Engineer: The target is the IrrE N-terminal-like domain-containing protein.
Target sequence: MLMRSDNTYTFGMTDRNTQCIYISNRINGSFFDRVLCHELCHAFAFSYNIFMDIQTEEIVADFLATYGREVFSLADEIIRKFMKKIS
Starting binder sequence: MLRLRDGIMNWKLIIGGDDPSFQIIYDIKSDSIIVHLRSKSRDIKKEALAILEGLLESGEYEASMVGRRVIFKGRLVYEYEIKARRIPLNN

Backbone model:
């Protein structure tokens, strides 16, 4: 359940107990994508029992939500080039 | 890769949990979508139909909609439920 309060604003939440990711229906576009990726990071950490303190987990989630696609896209491109050369 | 994703497949995505008038539930395991719309305004049907048409026009989903009128605490409420499932790639 997402709530907007006075000076506090939450667009996404990951609930380990119910295995539900909640995202506000008020966001869209690239912001929705970033929030979704951030919450998915929490869900993956929970699903694979990856133990991080709260601050570390938030840093990882923010980094992947912001840069993750660029990192993995470049990795895929480089690997595709080498797999093309190795037949 | 399926082994690495088994746990994540049990998760659901809920969009709009803080707004009971519009909610999307996505089940990762079944790759299915449920959209719930609820409003005191009859105009919500237009929004529901637009969502249904978008899903069908994508060519990727089979989808259907049911609607009803409900009296809740003395007020007429219009509810629509859209259920969609990805069309399997069999060929």
């Amino acid at each position: 359940m997402l709530m907007r309060s006075d000076n506090t604003y939450t667009f996404g939440m990951t609930d380990r107990n119910t295995q539900c990711i909640y995202i506000s229906n008020r966001i869209n576009g690239s912001f929705f994508d970033r929030v979704l990726c951030h919450e998915l990071c929490h869900a993956f950490a929970f699903s694979y029992n990856i133990f991080m303190d709260i601050q570390t987990e938030e840093i990882v989630a923010d980094f992947l939500a912001t840069y993750g696609r660029e990192v993995f896209s470049l990795a895929d491109e480089i690997i595709r080039k080498f797999m093309k050369k190795i037949s | 890769m399926l082994r690495l994703r088994d746990g994540i497949m049990n998760w659901k995505l809920i969009i709009g949990g803080d707004d009971p008038s519009f909610q999307i539930i996505y089940d990762i395991k079944s790759d299915s979508i449920i959209v719930h719309l609820r409003s005191k305004s009859r105009d919500i049907k237009k929004e529901a139909l637009a969502i249904l048409e978008g899903l069908l026009e994508s060519g990727e989903y089979e989808a259907s909609m049911v609607g009803r009128r409900v009296i809740f605490k003395g007020r007429l409420v219009y509810e629509y439920e859209i259920k969609a499932r990805r069309i399997p790639l069999n060929n």

Analyst: The structures and effects discussed here are all computed by a structural model; they are likely, but none has been verified by measurement.

Engineer: The first mutant carries four substitutions in the binder: R to V at position 5, W to Y at position 11, K to Q at position 12 and F to R at position 22. Does this weaken the interaction between the binder and the target?

Analyst: Yes, it is predicted to weaken the interaction greatly. In the starting design, W11 sits in a loop and lies against the target's T14, D15, Q19, C20, I21, A43 and F46, with a hydrogen bond to S47. K12 pairs backbone to backbone with Q19 and I21, and F22 rests on N25. In the mutant, the model finds no dependable placement for the binder. A likely contributor is tyrosine's smaller ring, which would cover less of the broad patch under W11, but four changes came together and none can be singled out. The starting design remains the best design so far.

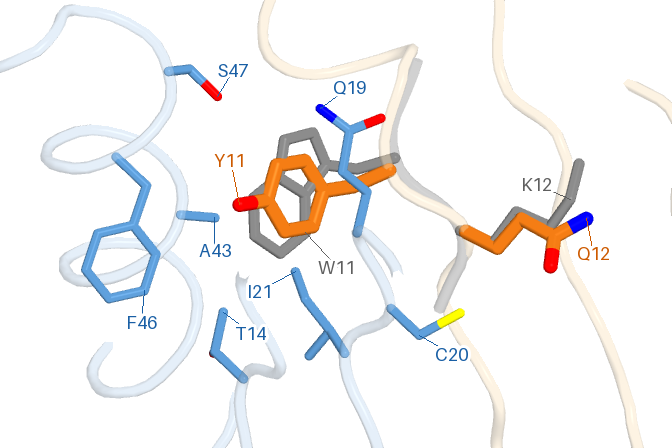
W to Y at position 11 and K to Q at position 12, near target residues T14, Q19, C20, I21, A43, F46 and S47; old side chains are gray, new ones orange and the target's residues blue. Dashes in these pictures mark polar contacts in a single prediction; the discussion ignores those that don't recur across predictions.

Engineer: Next, from that same starting design, I to M at position 8 and G to I at position 16. Does affinity for the target improve?

Analyst: Yes, affinity is predicted to improve. Position 8 is on the binder's first helix, and M8 keeps the contacts I8 had with the target's A43 and F44. Position 16 is on the first strand. There G16 offered only a backbone pairing with I23; I16 keeps that, adds a backbone pairing with N25 and lays its side chain on Y22. The extra apolar surface at 16 probably helps, though the pair was not separated. G7 also gains a backbone hydrogen bond to S47, while F22 loses its own to N25. Both substitutions are carried forward.

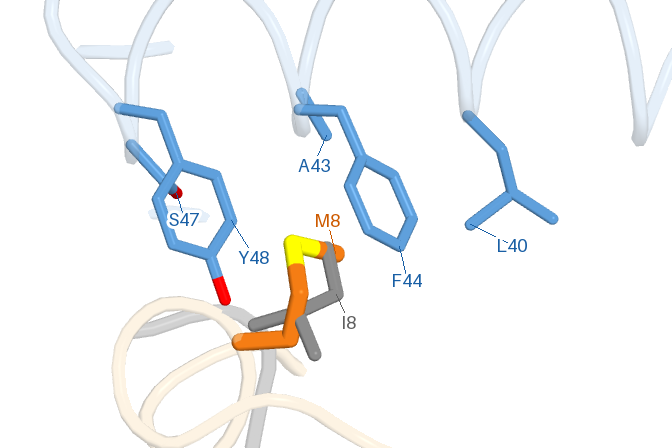
I to M at position 8, near target residues L40, A43, F44, S47 and Y48.

Engineer: On this new best design so far, R to Y at position 5, G to W at 7, I to Y at 15 and I to M at 16. How well does this mutant bind?

Analyst: Probably much less well than before. I15 had been resting on the target's N25 and F32, I16 on Y22, and the backbone of G7 had been bonded to S47. R5 contributed little. With all four changed, the predicted complex loses its definition. Two of the new side chains, Y15 and W7, are much bulkier than the old ones, so crowding is a reasonable suspicion, but the predictions don't say which change does the damage. None is kept.

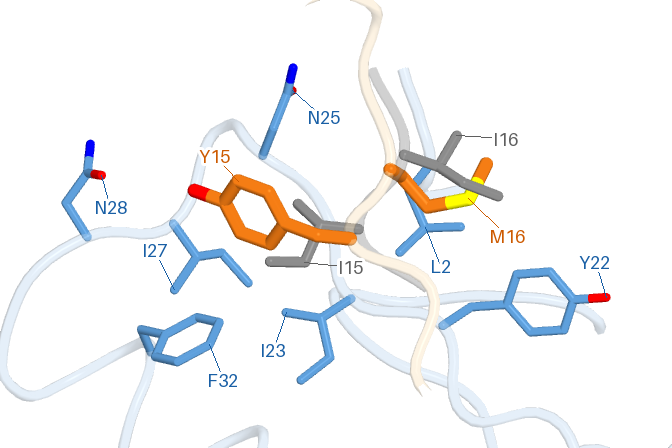
I to M at position 16 and I to Y at position 15, near target residues L2, Y22, I23, N25, I27, N28 and F32.

Engineer: A single substitution now: F to Y at position 22, in a binder loop. Does it weaken the interaction?

Analyst: No, the interaction is predicted to be essentially unaffected. F22 lies against the target's N25, and Y22 does the same. The two side chains share an aromatic ring and differ by one hydroxyl, which probably explains why they are interchangeable here. The binder's I16 loses its contact with the target's Y22, apparently at no cost. The best design so far keeps F22.

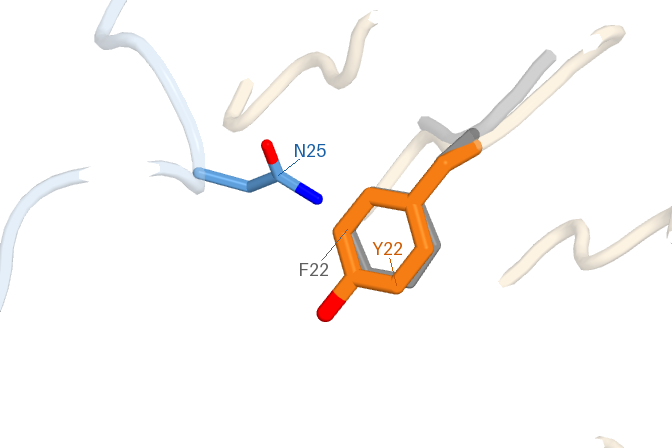
F to Y at position 22, near target residue N25.

Engineer: What about L to D at position 13 together with D to T at position 19? Can you tell me whether that improves affinity?

Analyst: No, affinity is predicted to drop sharply. L13, on the first strand, packs among the target's I21, I23 and L36, all apolar. D19 has no lasting contact with the target in this design. In the mutant, the binder's position on the target becomes uncertain. Putting a charged aspartate among those three apolar residues is the likelier cause, though D to T at 19 was not tested apart from it. Both are dropped.

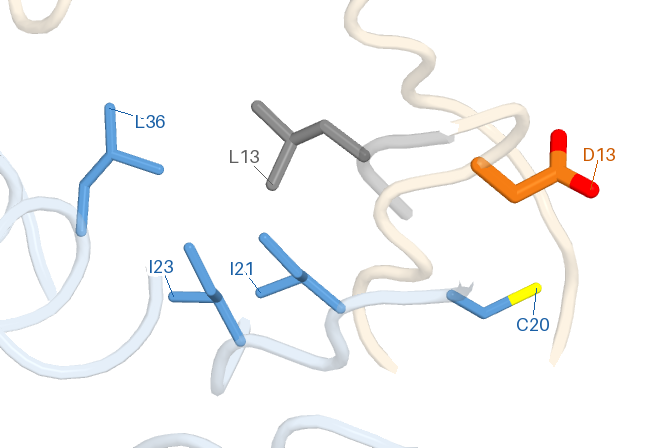
L to D at position 13, near target residues C20, I21, I23 and L36.

Engineer: Then a set of conservative-looking changes: D to E at position 6, M to I at 8, L to M at 13 and I to L at 16. How well does the binder hold on after these?

Analyst: Probably much less well than before. Yet most contacts persist in the model: I8 still meets the target's A43 and F44, and L16 keeps Y22 and its backbone pairings while adding L2. What goes missing is L13's contact with I21, since M13 reaches only I23 and L36, and the backbone hydrogen bond from G7 to S47. Those losses seem small for so large a drop, so the contacts explain it only in part. The best design so far stands.

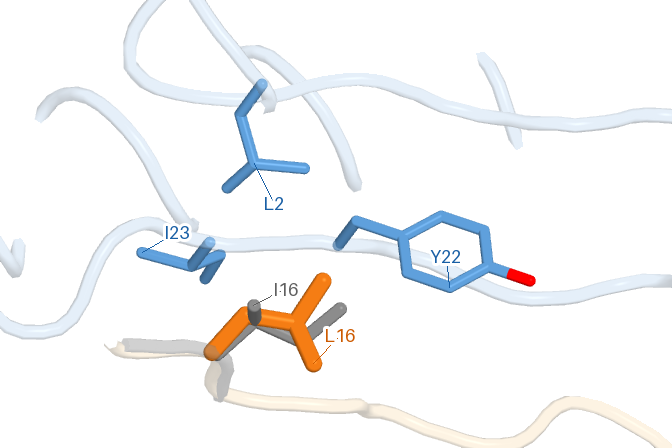
I to L at position 16, near target residues L2, Y22 and I23.

Engineer: Next, K to E at position 12 and F to P at position 22. Does this pair weaken the interaction?

Analyst: Yes, it is predicted to weaken it greatly. K12 pairs through its backbone with the target's Q19 and I21, and F22 covers N25. Afterwards the model cannot say with any assurance how the two proteins meet. One change reverses a charge and the other replaces an aromatic ring with a rigid proline; either could be harmful, and nothing here separates them. Neither is kept.

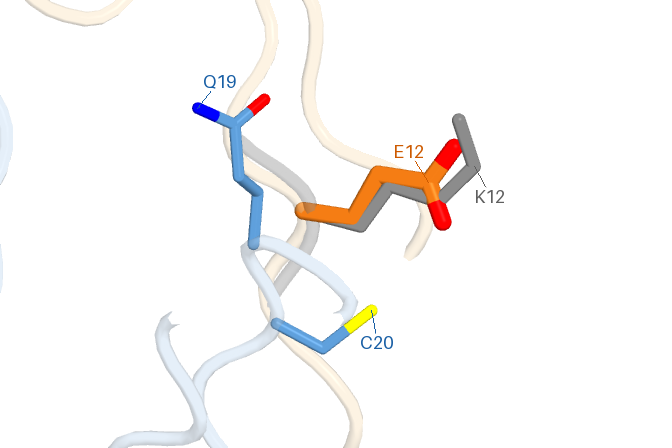
K to E at position 12, near target residues Q19 and C20.

Engineer: And M to K at position 8 with K to Q at position 12? Is affinity improved?

Analyst: No, affinity is predicted to drop. Q12 keeps both backbone pairings, with the target's Q19 and I21. Position 8 changes more: M8 had covered A43 and F44, whereas K8 lies against Y48 and bonds through its backbone to S47. M9 moves onto A43 and F44, and D6 gains a hydrogen bond to Y48, but G7 loses its bond to S47 and I16 its contact with Y22. A charged lysine probably suits the apolar side of this patch less well than methionine, though the two substitutions were made together. M8 and K12 stay.

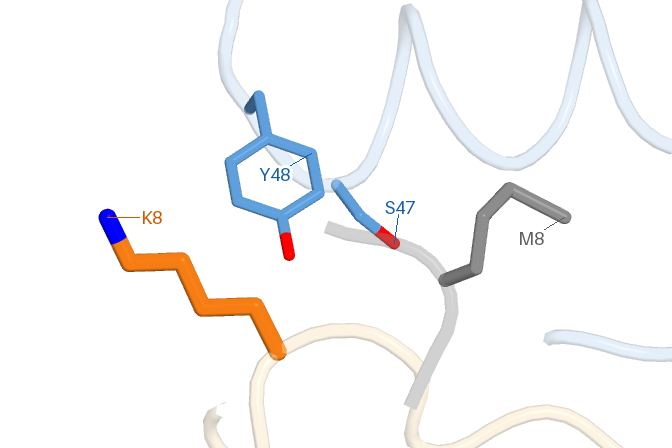
M to K at position 8, with the old binder laid onto the new pose, near target residues S47 and Y48.

Engineer: Away from those positions, D to E at position 43, on the second helix. How well does that mutant bind?

Analyst: Probably about as well as before. Neither D43 nor E43 has a lasting contact with the target, and both carry the same negative charge, so little change would be expected. The best design so far keeps D43.

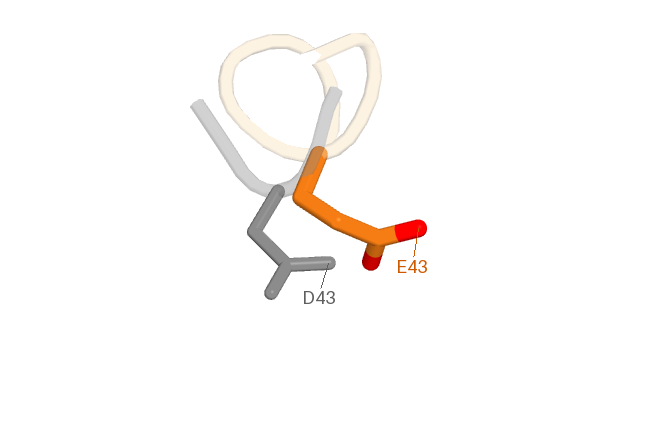
D to E at position 43, with no target residue close enough to be drawn.

Engineer: Back to the first strand, with K to S at position 12 as the only change. Does it weaken the interaction?

Analyst: Yes, the interaction is predicted to be much weaker. K12's recorded contacts are backbone pairings with the target's Q19 and I21, which any residue but proline could in principle make. Even so, with S12 the modelled complex falls apart as a reliable prediction. As this is a single substitution, the loss belongs to it. The contacts don't show what the lysine side chain was contributing. K12 is retained.

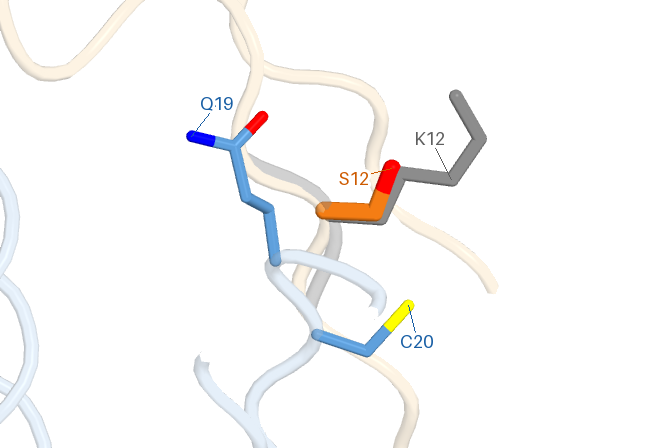
K to S at position 12, near target residues Q19 and C20.

Engineer: Four at once: M to D at position 8, I to V at 14, I to V at 16 and F to Y at 22. Would affinity improve?

Analyst: No, it is predicted to fall a long way, with no trustworthy arrangement of binder on target. M8 had covered the target's A43 and F44, I14 had rested on C20 and Y22, and I16 on Y22. F to Y at 22 made no real difference alone, so suspicion falls on the other three. A negative charge at position 8, facing apolar A43 and F44, is the most drastic of them, but that remains an inference. All four are left out.

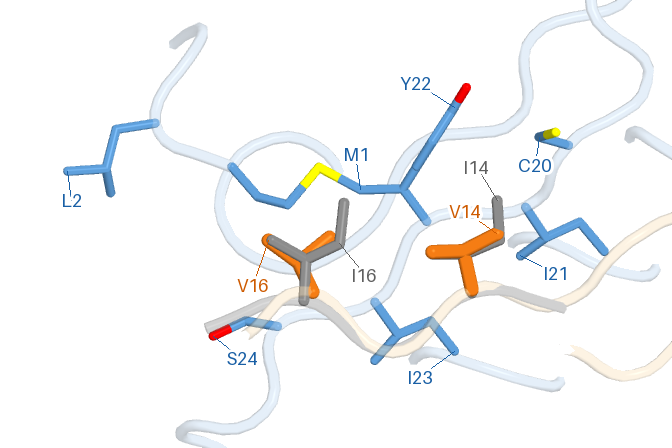
I to V at positions 16 and 14, near target residues M1, L2, C20, I21, Y22, I23 and S24.

Engineer: Now I to W at position 14 alone. How does the binder fare?

Analyst: Probably less well than before. On paper W14 matches I14: it lies on the target's C20 and Y22 and keeps the backbone pairings with I21 and I23. F22 even gains a backbone hydrogen bond to N25. The contacts therefore don't account for the loss; the much larger side chain may simply fit less comfortably. I14 stays.

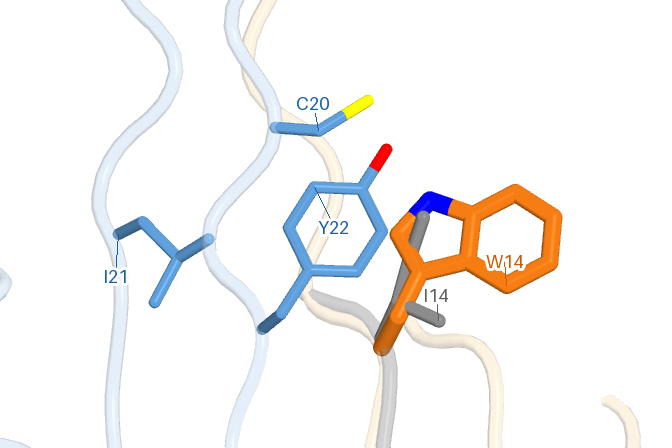
I to W at position 14, near target residues C20, I21 and Y22.

Engineer: What about N to L at position 10, near the end of the first helix? Does that weaken the interaction?

Analyst: Yes, it is predicted to weaken it. N10 only grazes the target's Q19, and L10 does no more. I16 loses its contact with Y22, but the same loss accompanied F to Y at 22 without harm, so it is a poor explanation by itself. Perhaps an apolar leucine is less at home beside polar Q19. N10 is kept.

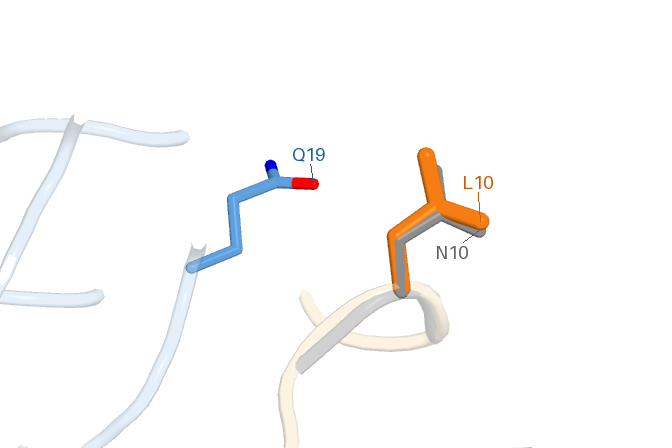
N to L at position 10, near target residue Q19.

Engineer: And I to P at position 15, in the middle of the strand? Is affinity any better?

Analyst: No, affinity is predicted to drop severely. I15 rests on the target's N25 and F32, between neighbours that pair with the target's strand through their backbones. With P15, the model loses confidence in where the binder sits. Proline is rigid and lacks the backbone hydrogen that strands use for pairing, so it probably disturbs this edge. I15 remains.

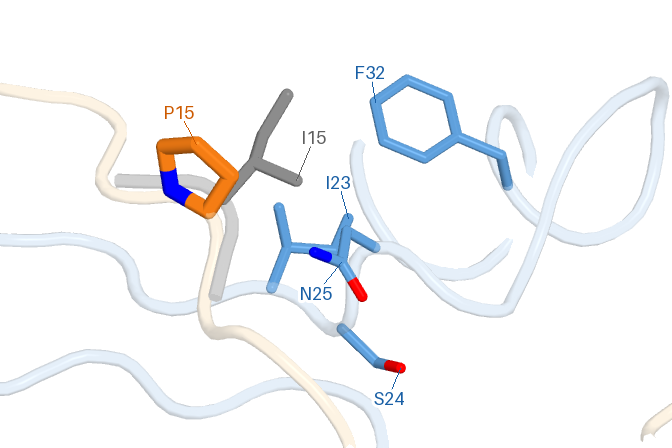
I to P at position 15, near target residues I23, S24, N25 and F32.

Engineer: Next, F to Y at position 22 again, now with Y to W at 26, S to K at 30 and L to I at 56. How well does this combination bind?

Analyst: Probably better than before. Y22 keeps the contact with the target's N25. The other three, on the second strand, in a loop and on the second helix, have no lasting contact with the target before or after. Since F to Y at 22 was neutral alone, the gain probably depends on one or more of the others, perhaps through the binder's own fold, but the contacts don't show how. All four are carried forward.

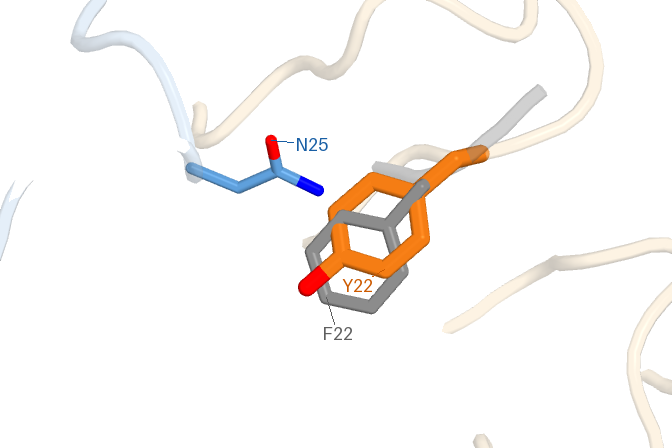
F to Y at position 22, near target residue N25.

Engineer: On that updated design, L to I at position 4, M to F at 8, K to Y at 12 and I to F at 15. Does this weaken the interaction?

Analyst: Yes, very strongly, according to the predictions. M8 had been on the target's A43 and F44, I15 on N25 and F32, and K12 paired with Q19 and I21; L4 had no steady contact. The mutant has no binding arrangement the model can stand behind. Three of the substitutions bring in bulky aromatic rings, which may not fit, but their effects can't be told apart. The best design so far is unchanged.

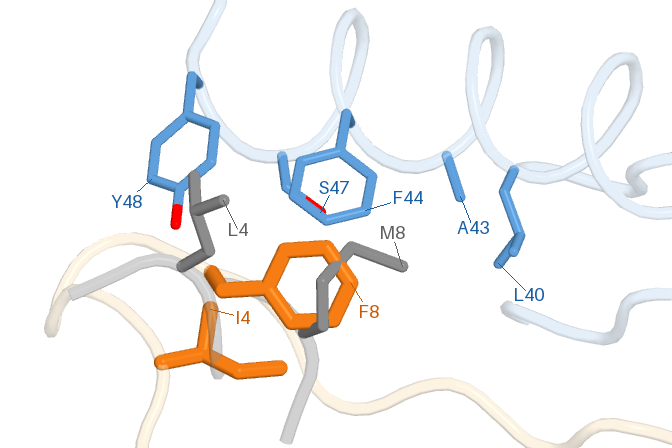
M to F at position 8 and L to I at position 4, near target residues L40, A43, F44, S47 and Y48.

Engineer: Then M to Y at position 9 alone, on the first helix. Does affinity improve?

Analyst: Yes, affinity is predicted to improve. Neither M9 nor Y9 holds a steady contact with the target, so any benefit is indirect. Nearby, R5 gains a backbone hydrogen bond to Y48 and M8 extends onto S47, while G7 gives up its backbone bond to S47. A slight resettling of the helix would fit, but that is a guess. Y9 is carried forward.

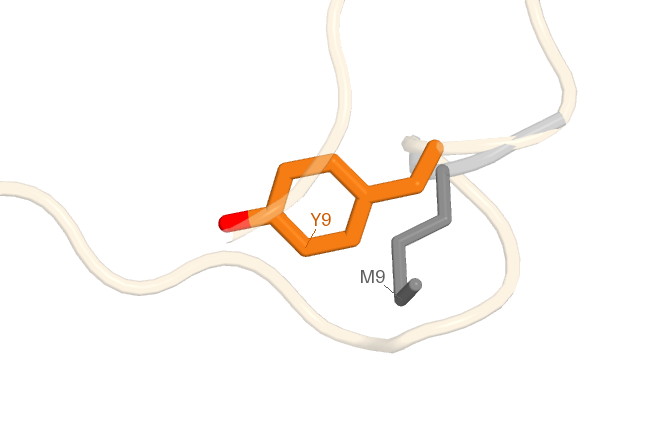
M to Y at position 9, with no target residue close enough to be drawn.

Engineer: With Y9 in place, M to G at position 8, K to A at 12, I to T at 16 and Y to F at 22. How well does this mutant bind?

Analyst: Probably far less well than before. M8 now covers the target's A43, F44, S47 and Y48, and G8 touches none of them. T16 keeps its backbone pairings with I23 and N25 but loses I16's side-chain contacts with L2 and Y22. A12 keeps its pairings, and F22 still rests on N25. Y9 reaches F44 and N10 bonds through its backbone to Q19, evidently too little to compensate. The lost apolar cover at 8 and 16 is the likeliest reason, without a way to divide it between them. None is adopted.

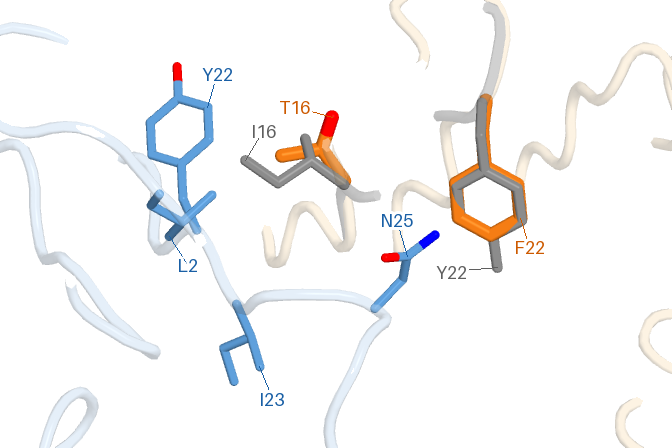
I to T at position 16 and Y to F at position 22, near target residues L2, Y22, I23 and N25.

Engineer: Which design stands as the overall best, then?

Analyst: The one with M8, Y9, I16, Y22, W26, K30 and I56, predicted to bind far better than the starting design.
Final binder sequence: MLRLRDGMYNWKLIIIGDDPSYQIIWDIKKDSIIVHLRSKSRDIKKEALAILEGLIESGEYEASMVGRRVIFKGRLVYEYEIKARRIPLNN

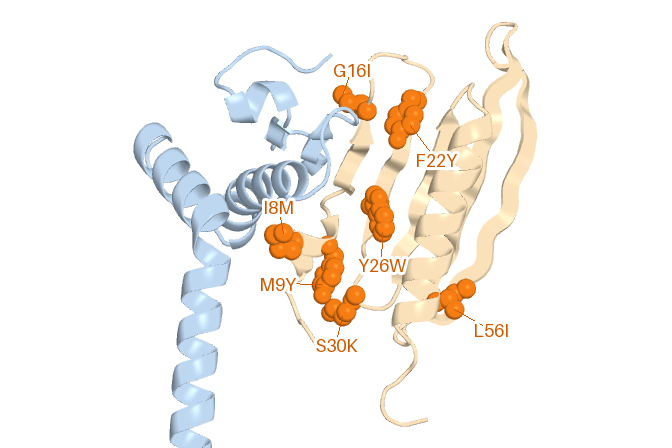
The whole final complex, with the target pale blue, the binder pale orange and the side chains that differ from the start shown as orange spheres.

Engineer: What does this target want from a binder?

Analyst: The predictions favor a strand, binder positions 12 to 16, paired with the target's strand from Q19 to I23 and on to N25, flanked by a helix and a tryptophan.

Along the strand, they favor apolar side chains of the right size. Keep leucine at 13, facing I21, I23 and L36; aspartate and methionine there both appeared in mutants that fell badly. Keep isoleucine at 14, where tryptophan alone is worse, and at 15, where proline alone is very damaging. Isoleucine at 16 came in with a gain, and every mutant that replaced it did badly, always alongside other changes. Lysine is the safest choice at 12: serine alone is very costly, and no mutant that changed this position improved.

On the helix, methionine at 8 suits A43 and F44. Lysine, aspartate and glycine there all came with losses, but so did isoleucine and phenylalanine, so being apolar may not be enough. Tyrosine at 9 helps, and asparagine at 10 is better than leucine. W11 spans the widest patch and is best left alone, although its replacement was tried only in company. At 22, either phenylalanine or tyrosine serves against N25; arginine and proline appeared only in failing mutants.

Above all, avoid proline within the strand and, more tentatively, charges facing the apolar patches. Residues away from the interface deserve attention too, since changes there accompanied one of the gains.